Q: An arginine on a helix of the target, an HxlR family transcriptional regulator from Pseudomonadota, sits amid the residues our nanobody meets.

The target sequence is: MEMPLRPTVLPDCTGVGDVLSRIGDKWSVQIIVVLHDSAQRFNGVKRGVPGISQQMLTRTLRNLERDGLVDRTVRASKPPQVEYVLTPLGRSLAGPVRALAAWAIEHRAAICDSRTTFDASEDENAHR

The starting nanobody is: QVQLVESGGGLVQAGGSLRLSCAASGFISLTLFSAWYRQAPGKEREWVAAINWDGSRTRYADSVKGRFTISRDNAKNTVYLQMNSLKPEDTAVYYCNVTVLAPGLRLKDYWGQGTQVTVSA

A model of the two together, with the target as the first chain:
Amino acid sequence: MEMPLRPTVLPDCTGVGDVLSRIGDKWSVQIIVVLHDSAQRFNGVKRGVPGISQQMLTRTLRNLERDGLVDRTVRASKPPQVEYVLTPLGRSLAGPVRALAAWAIEHRAAICDSRTTFDASEDENAHR
Amino acid sequence: QVQLVESGGGLVQAGGSLRLSCAASGFISLTLFSAWYRQAPGKEREWVAAINWDGSRTRYADSVKGRFTISRDNAKNTVYLQMNSLKPEDTAVYYCNVTVLAPGLRLKDYWGQGTQVTVSA
């Protein structure tokens, strides 16, 4: 007997919409992609996410850690170094991210065509 | 540093078979697609086959359907092209391509240096 696709009882600590907003924000997916390659120190992550400020990276990493997607670890080195790594839950987002990227690639021409048509219409309306 | 190394090319008589391998080493970002392309002398590079990251979807150029099979072994970071019923028209340098989602959410393509396949009549 197969288990239900949706659990019948869930903790009410967040809605599906909140999780989707986390994944859809400008920074979180980029951080996940950087950490998918390897564990990174703070400045390594910052270099891998163009345009992110130190304050925004700190906040975003804390949110990802709070959601159980990223762990902070301490490596035994001199001096000791903090690294960020994807948890198994964080790594499980690679599938959805790949699916969205593949969708975007498949439909890129159609989206570009639509934008061209829209932009031409906007220019014509602006001359009226 | 990402490197793709093709192997398995060579000289074969028409009707024969070859299996190409493309081994990836170094850091590989989040892979989206792997593909084989080929280029005959004096012609443009043409797409041959593609496979997605988990192997669940494959696509083939019409000229190779039914004769070539693309597959992957993710434990070995290797993509294969099994080429059966080879024809002189299949003579070309075969290139491995990997497309990844790189940091900054950019697509990045990696290419191998190619392996020669020659099919004699």

How do they fit together?

A: Every structure and outcome here comes from a computed assessment of the interface, not from measurement. With each chain numbered sequentially, rather than by an antibody scheme, that arginine is Arg98. Binder Leu30, Leu32 and Trp53 rest against it, and Thr31 makes a backbone hydrogen bond to it. Binder Phe33 covers target Ala102 and Ile105, while CDR3 reaches target Val29, Gln30, Val34, Gly48 and Ile105.

Q: Would you keep or drop a candidate with F33Q and L101D?

A: Drop it; predicted binding suffers badly. Binder Phe33 and Leu101 start beside nonpolar target side chains, and with the substitutions no reliable pose emerges. Burying an amide and a charge there is probably costly.

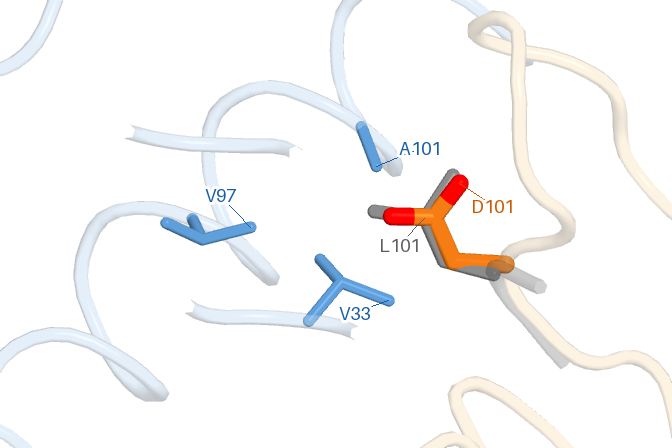
L101D is overlaid on the earlier pose, with the old side chain gray, the new one orange, and target Val33, Val97 and Ala101 blue. In every panel, a dashed line is a polar contact in that particular model; the discussion ignores those that don't recur across predictions.

Q: Is T31N with L101F a stronger binder than the running best?

A: No, it is predicted to be weaker, and its placement is uncertain. Phenylalanine may crowd target Val33, Val97 and Ala101, which leucine only grazes, or asparagine may disturb the backbone bond to target Arg98.

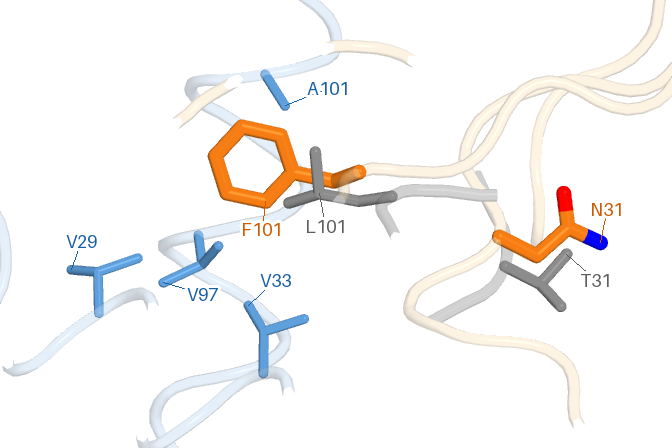
L101F and T31N appear with target Val29, Val33, Val97 and Ala101.

Q: With F27H and L32I, is binding tightened or loosened?

A: Tightened, by the look of the prediction, so both carry forward. Binder His27 settles against target Asp37, which phenylalanine hardly reaches. Binder Ile32 retains target Arg98 and Ala101 and adds Ala102 and Ile105. Either change could supply the gain.

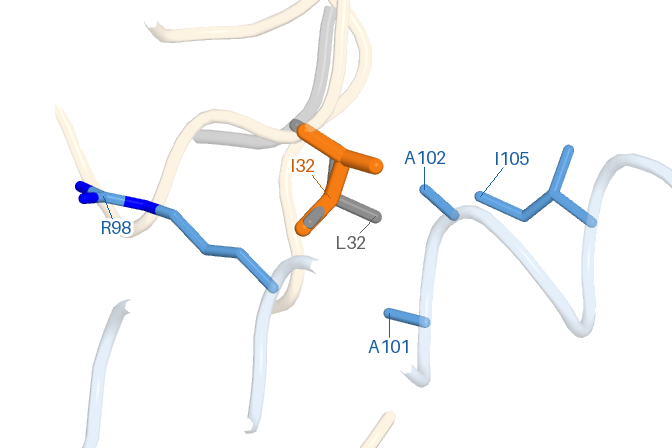
L32I appears with target Arg98, Ala101, Ala102 and Ile105.

Q: Would you keep I32V with L105F?

A: Drop it; computed binding falls sharply, with no dependable pose. Valine may cover the target's Arg98 helix less well than isoleucine, and a ring may not fit where binder Leu105 meets target Gln30.

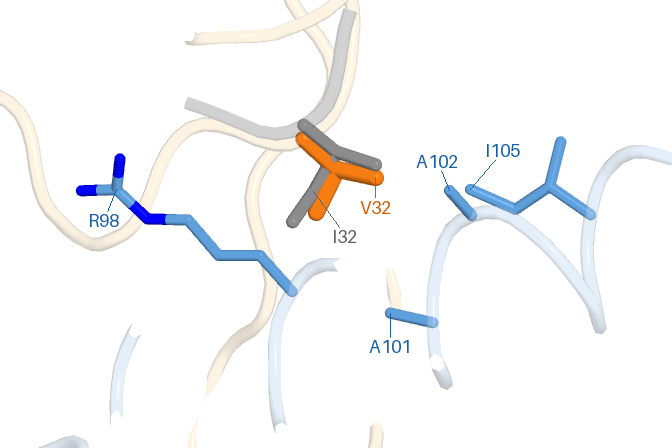
I32V appears with target Arg98, Ala101, Ala102 and Ile105.

Q: Is L30G with R59P stronger than the running best?

A: No, it is modelled as about equivalent, and is not adopted. Glycine gives up leucine's contacts with target His36 and Arg98, and proline loses a faint touch on target Glu106. The binder shifts, and new CDR3 contacts with target Trp27, Gln30 and Ile105 may compensate.

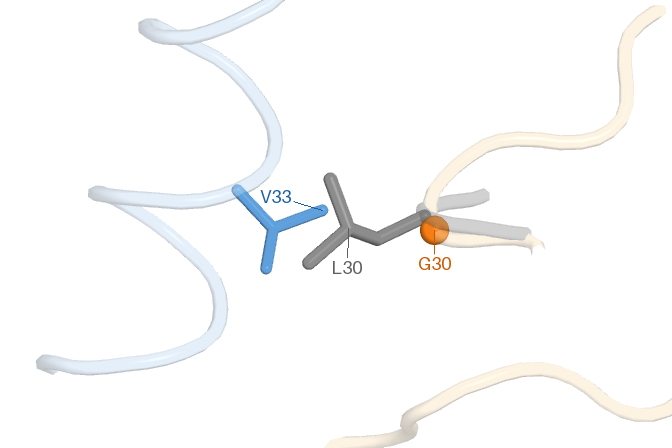
L30G appears near target Val33, with the old binder overlaid on the new pose.

Q: Do S29R and L30Q tighten or loosen binding?

A: They loosen it, as modelled. Binder Arg29 hydrogen-bonds to the backbone of target Asp37, and binder Gln30 to target His36. Those bonds apparently fail to repay lost packing, including leucine's against target Arg98 and binder His27's against target Asp37.

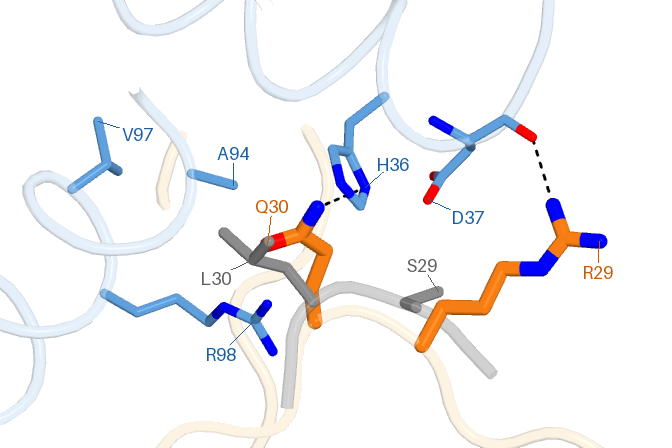
L30Q and S29R appear with target His36, Asp37 and Arg98.

Q: Would you keep or drop F33V with L105H?

A: Drop it; binding is expected to suffer. Valine still meets target Ile105, and histidine meets target Val29 as well as Gln30. Binder Gly104 loses its backbone bond to target Gly48, but other contacts form, so the cause is unclear.

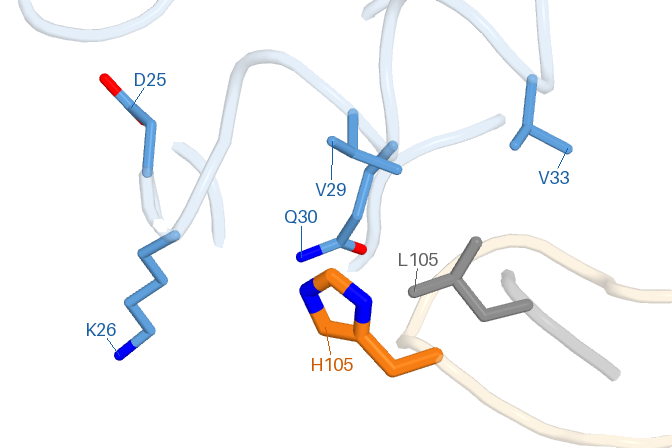
L105H appears with target Val29, Gln30 and Val33.

Q: Does H27N with S29H make a stronger binder?

A: No, a roughly equivalent one in the prediction, so the running best stands. Both new side chains hydrogen-bond to target Asp37, perhaps gaining little over bonds to water.

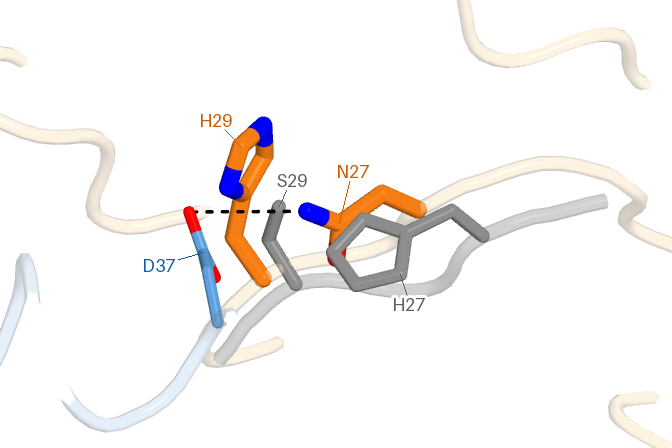
S29H and H27N appear with target Asp37.

Q: With I32K and R59H, is binding tightened or loosened?

A: Loosened, the prediction suggests, and the pose is unresolved. Binder Arg59 only brushes target Glu106, so lysine is the likelier cause: it replaces nonpolar packing with a positive charge near target Arg98.

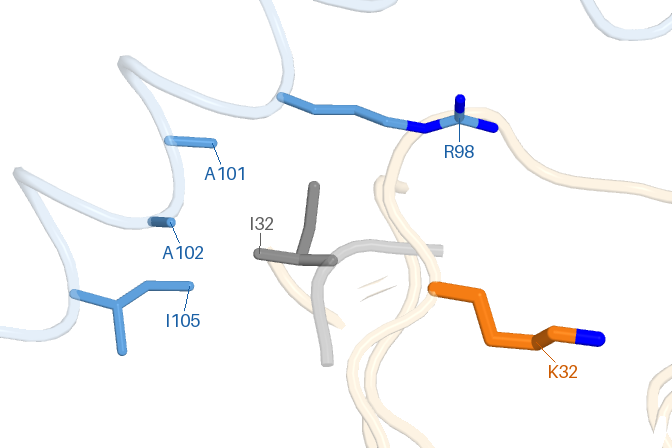
I32K is overlaid on the earlier pose beside target Arg98, Ala101, Ala102 and Ile105.

Q: Would you keep P103N on its own?

A: Keep it; predicted binding improves, making this the running best. This CDR3 residue trades contact with target Val34 for Gly48, while binder Gly104 loses its backbone bond to that glycine. Removing proline may relax the loop, though the contacts alone don't explain the gain.

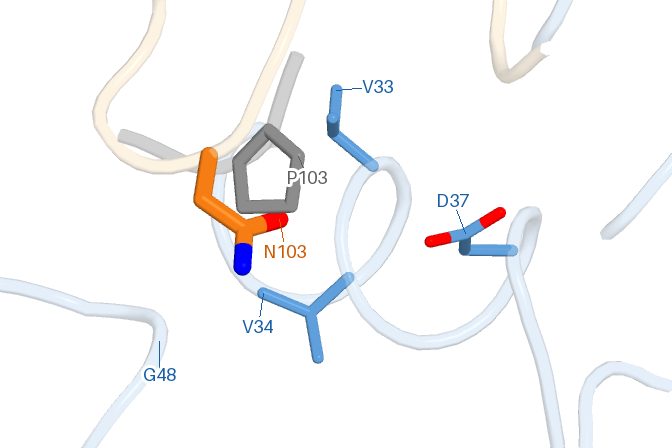
P103N appears with target Val33, Val34, Asp37 and Gly48.

Q: Is a candidate with L30F, T99G, L101Y and G104K stronger?

A: No, it is computed to be far weaker, and cannot be placed reliably. Rings replacing the leucines near target His36 and Val33 may overcrowd that surface, while removing one glycine and adding another could reshape CDR3.

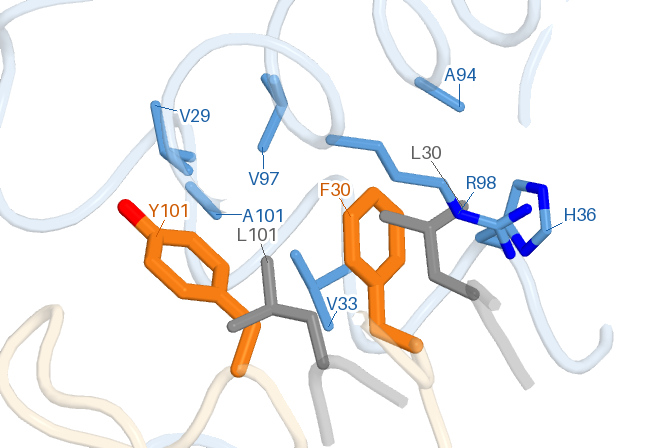
L30F and L101Y appear with target Val33, His36, Val97, Arg98 and Ala101.

Q: Do L30N and T31Y tighten or loosen binding?

A: They loosen it, going by the model. Binder Asn30 hydrogen-bonds to target His36 and the Val33 backbone, but gives up leucine's packing against Arg98. Tyrosine preserves the backbone bond to that arginine, while binder His27 leaves target Asp37. Neither substitution can be blamed alone.

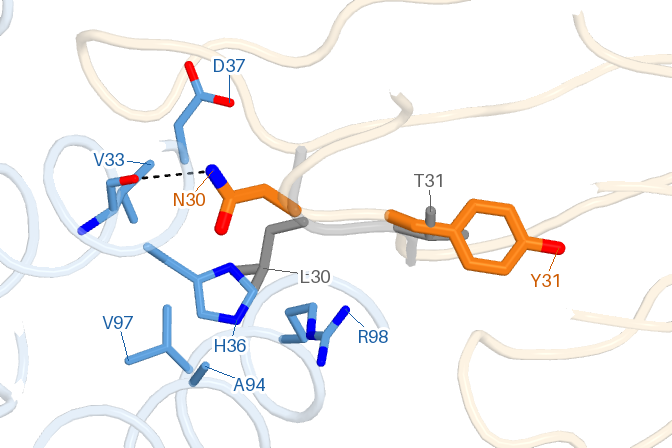
L30N and T31Y appear with target Val33, His36, Asp37 and Arg98.

Q: Would you keep S29Y, F33D, R59L and L101I together?

A: Drop them; modelled binding suffers greatly, and no trustworthy pose remains. Of the residues replaced, only Phe33 is firmly engaged, so putting aspartate against target Ala102 and Ile105 is a plausible cause.

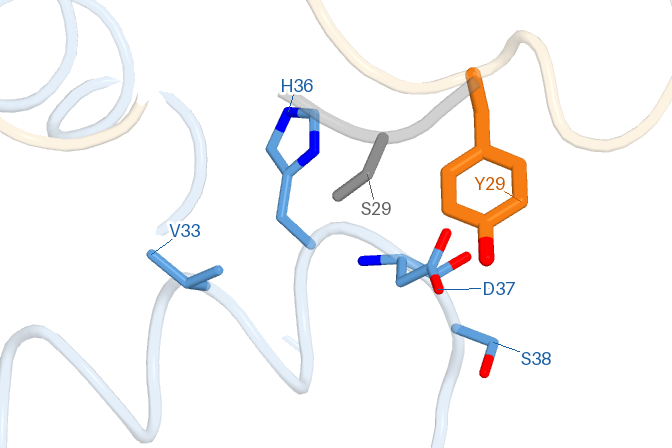
S29Y is overlaid on the earlier pose beside target Val33, His36, Asp37 and Ser38.

Q: Is the candidate with L30N, N52L, W53F and L107P stronger than the running best?

A: Yes, it is predicted to be stronger, and all four carry forward. Binder Asn30 again bonds to target His36 and the Val33 backbone. Binder Phe53 adds target Gly95 to tryptophan's contacts with Arg98 and Ala99. Binder Leu52 just reaches target Ala102, and proline takes over leucine's contact with target Ile105. Since L30N also occurs in a losing candidate, its companions seem to matter.

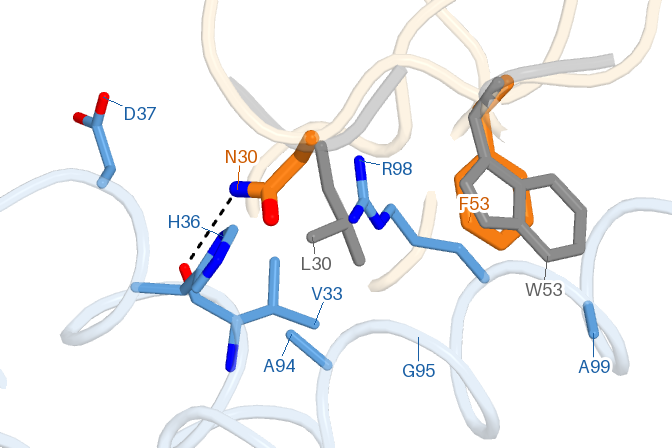
L30N and W53F appear with target Val33, His36, Gly95, Arg98 and Ala99.

Q: With N30F, I32L, L52N and P107L, is binding tightened or loosened?

A: Greatly loosened, by the look of the model. Binder Phe30 spreads across target Val33, His36, Ala94, Val97 and Arg98, but sacrifices asparagine's hydrogen bonds. The other substitutions restore starting residues, and binder Phe53 slips off target Gly95. Broader contact need not mean a better fit.

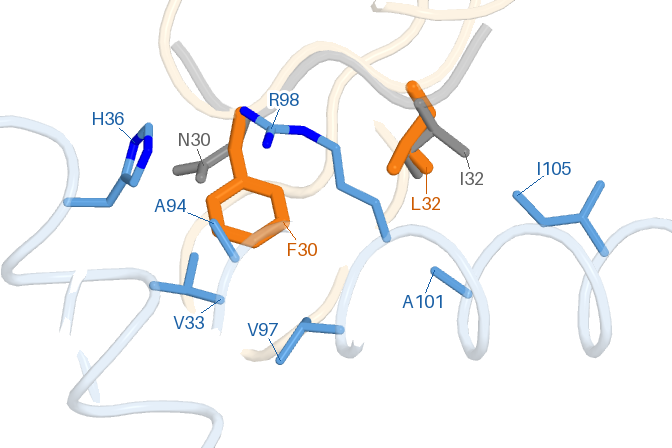
N30F and I32L appear with target Val33, His36, Arg98 and Ala101.

Q: Would you keep or drop I32L with F33W?

A: Drop it; computed binding suffers. Leucine touches more of the target's Arg98 helix than isoleucine does here. Tryptophan bonds to the backbone of target Ala102 but trades Ile105 for Glu106, and uncovering that nonpolar side chain may be the cost.

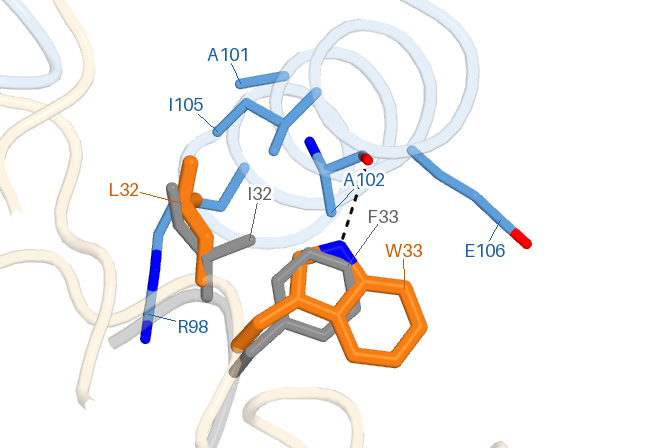
I32L and F33W appear with target Arg98, Ala102, Ile105 and Glu106.

Q: Is I28T with I32L a stronger binder?

A: Yes, stronger in the prediction, and it becomes the running best. Binder position 32 exchanges target Ala102 for Arg98 and Ala101. Position 28 has no lasting target contact before or after, yet CDR1's bonds rearrange: His27 takes over target Asp37 from binder Ser29, which gains a backbone bond to target His36. Threonine may help indirectly, but its effect is not isolated.

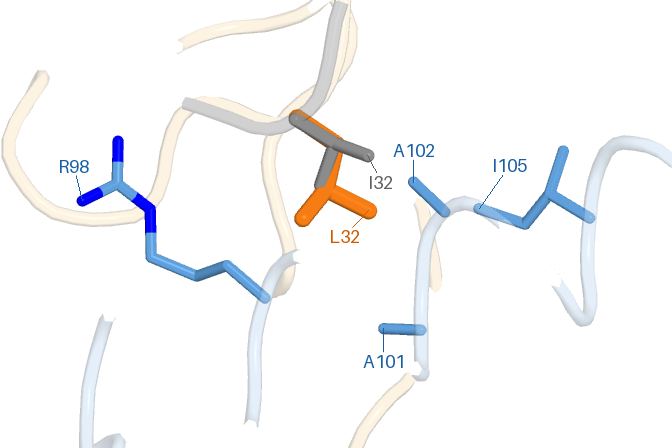
I32L appears with target Arg98, Ala101, Ala102 and Ile105.

Q: Do R57Y and P107I tighten or loosen binding?

A: They loosen it severely, as predicted by the model, leaving the pose in doubt. Tyrosine cannot reproduce binder Arg57's salt bridge with target Glu106, a likely cost, though replacing proline beside target Ile105 may contribute.

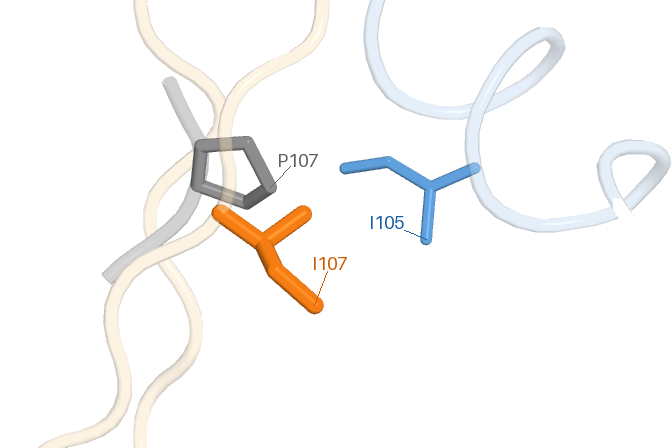
P107I is overlaid on the earlier pose beside target Ile105.

Q: Which design comes out best overall?

A: The one carrying F27H, I28T, L30N, N52L, W53F, P103N and L107P, with Leu32 restored. Its modelled interface is confident, and its predicted binding is far better than the starting nanobody's.

Its sequence is: QVQLVESGGGLVQAGGSLRLSCAASGHTSNTLFSAWYRQAPGKEREWVAAILFDGSRTRYADSVKGRFTISRDNAKNTVYLQMNSLKPEDTAVYYCNVTVLANGLRPKDYWGQGTQVTVSA

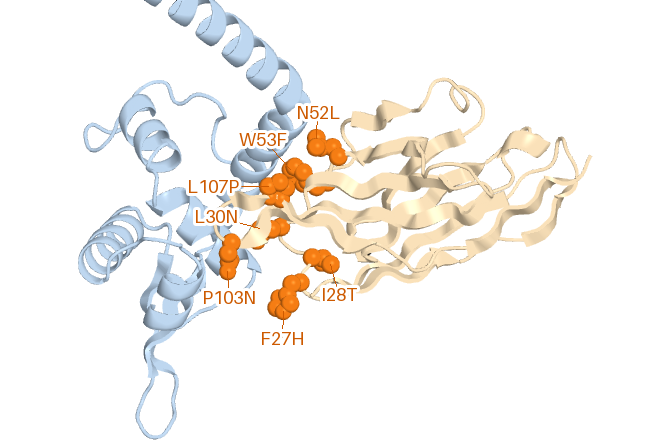
The whole final complex shows the target in pale blue, the binder in pale orange, and side chains that differ from the start as orange spheres.

Q: What does this target want from a binder?

A: The predictions favor nonpolar cover along the target's Arg98 helix: binder Leu32 on Arg98 and Ala101, binder Phe33 on Ala102 and Ile105, binder Phe53 on Gly95, Arg98 and Ala99, and binder Pro107 on Ile105. The binder's aliphatic Leu101 and Leu105 cover the patch around target Val33.

Around that core they favor well-placed polar groups: binder His27 at target Asp37, binder Asn30 at target His36 and the Val33 backbone, and binder Arg57 at target Glu106. Binder Ser29 and Thr31 add backbone bonds to target Arg98. Binder Asn103, beside target Gly48, is the only substitution tested alone, so the other preferences are inferred from combinations.

They disfavor charge at binder positions 32, 33 and 101, rings at 30, 101 and 105, and replacing Phe33 or Arg57. Extra hydrogen bonds do not by themselves promise better predicted binding, especially when existing packing is lost.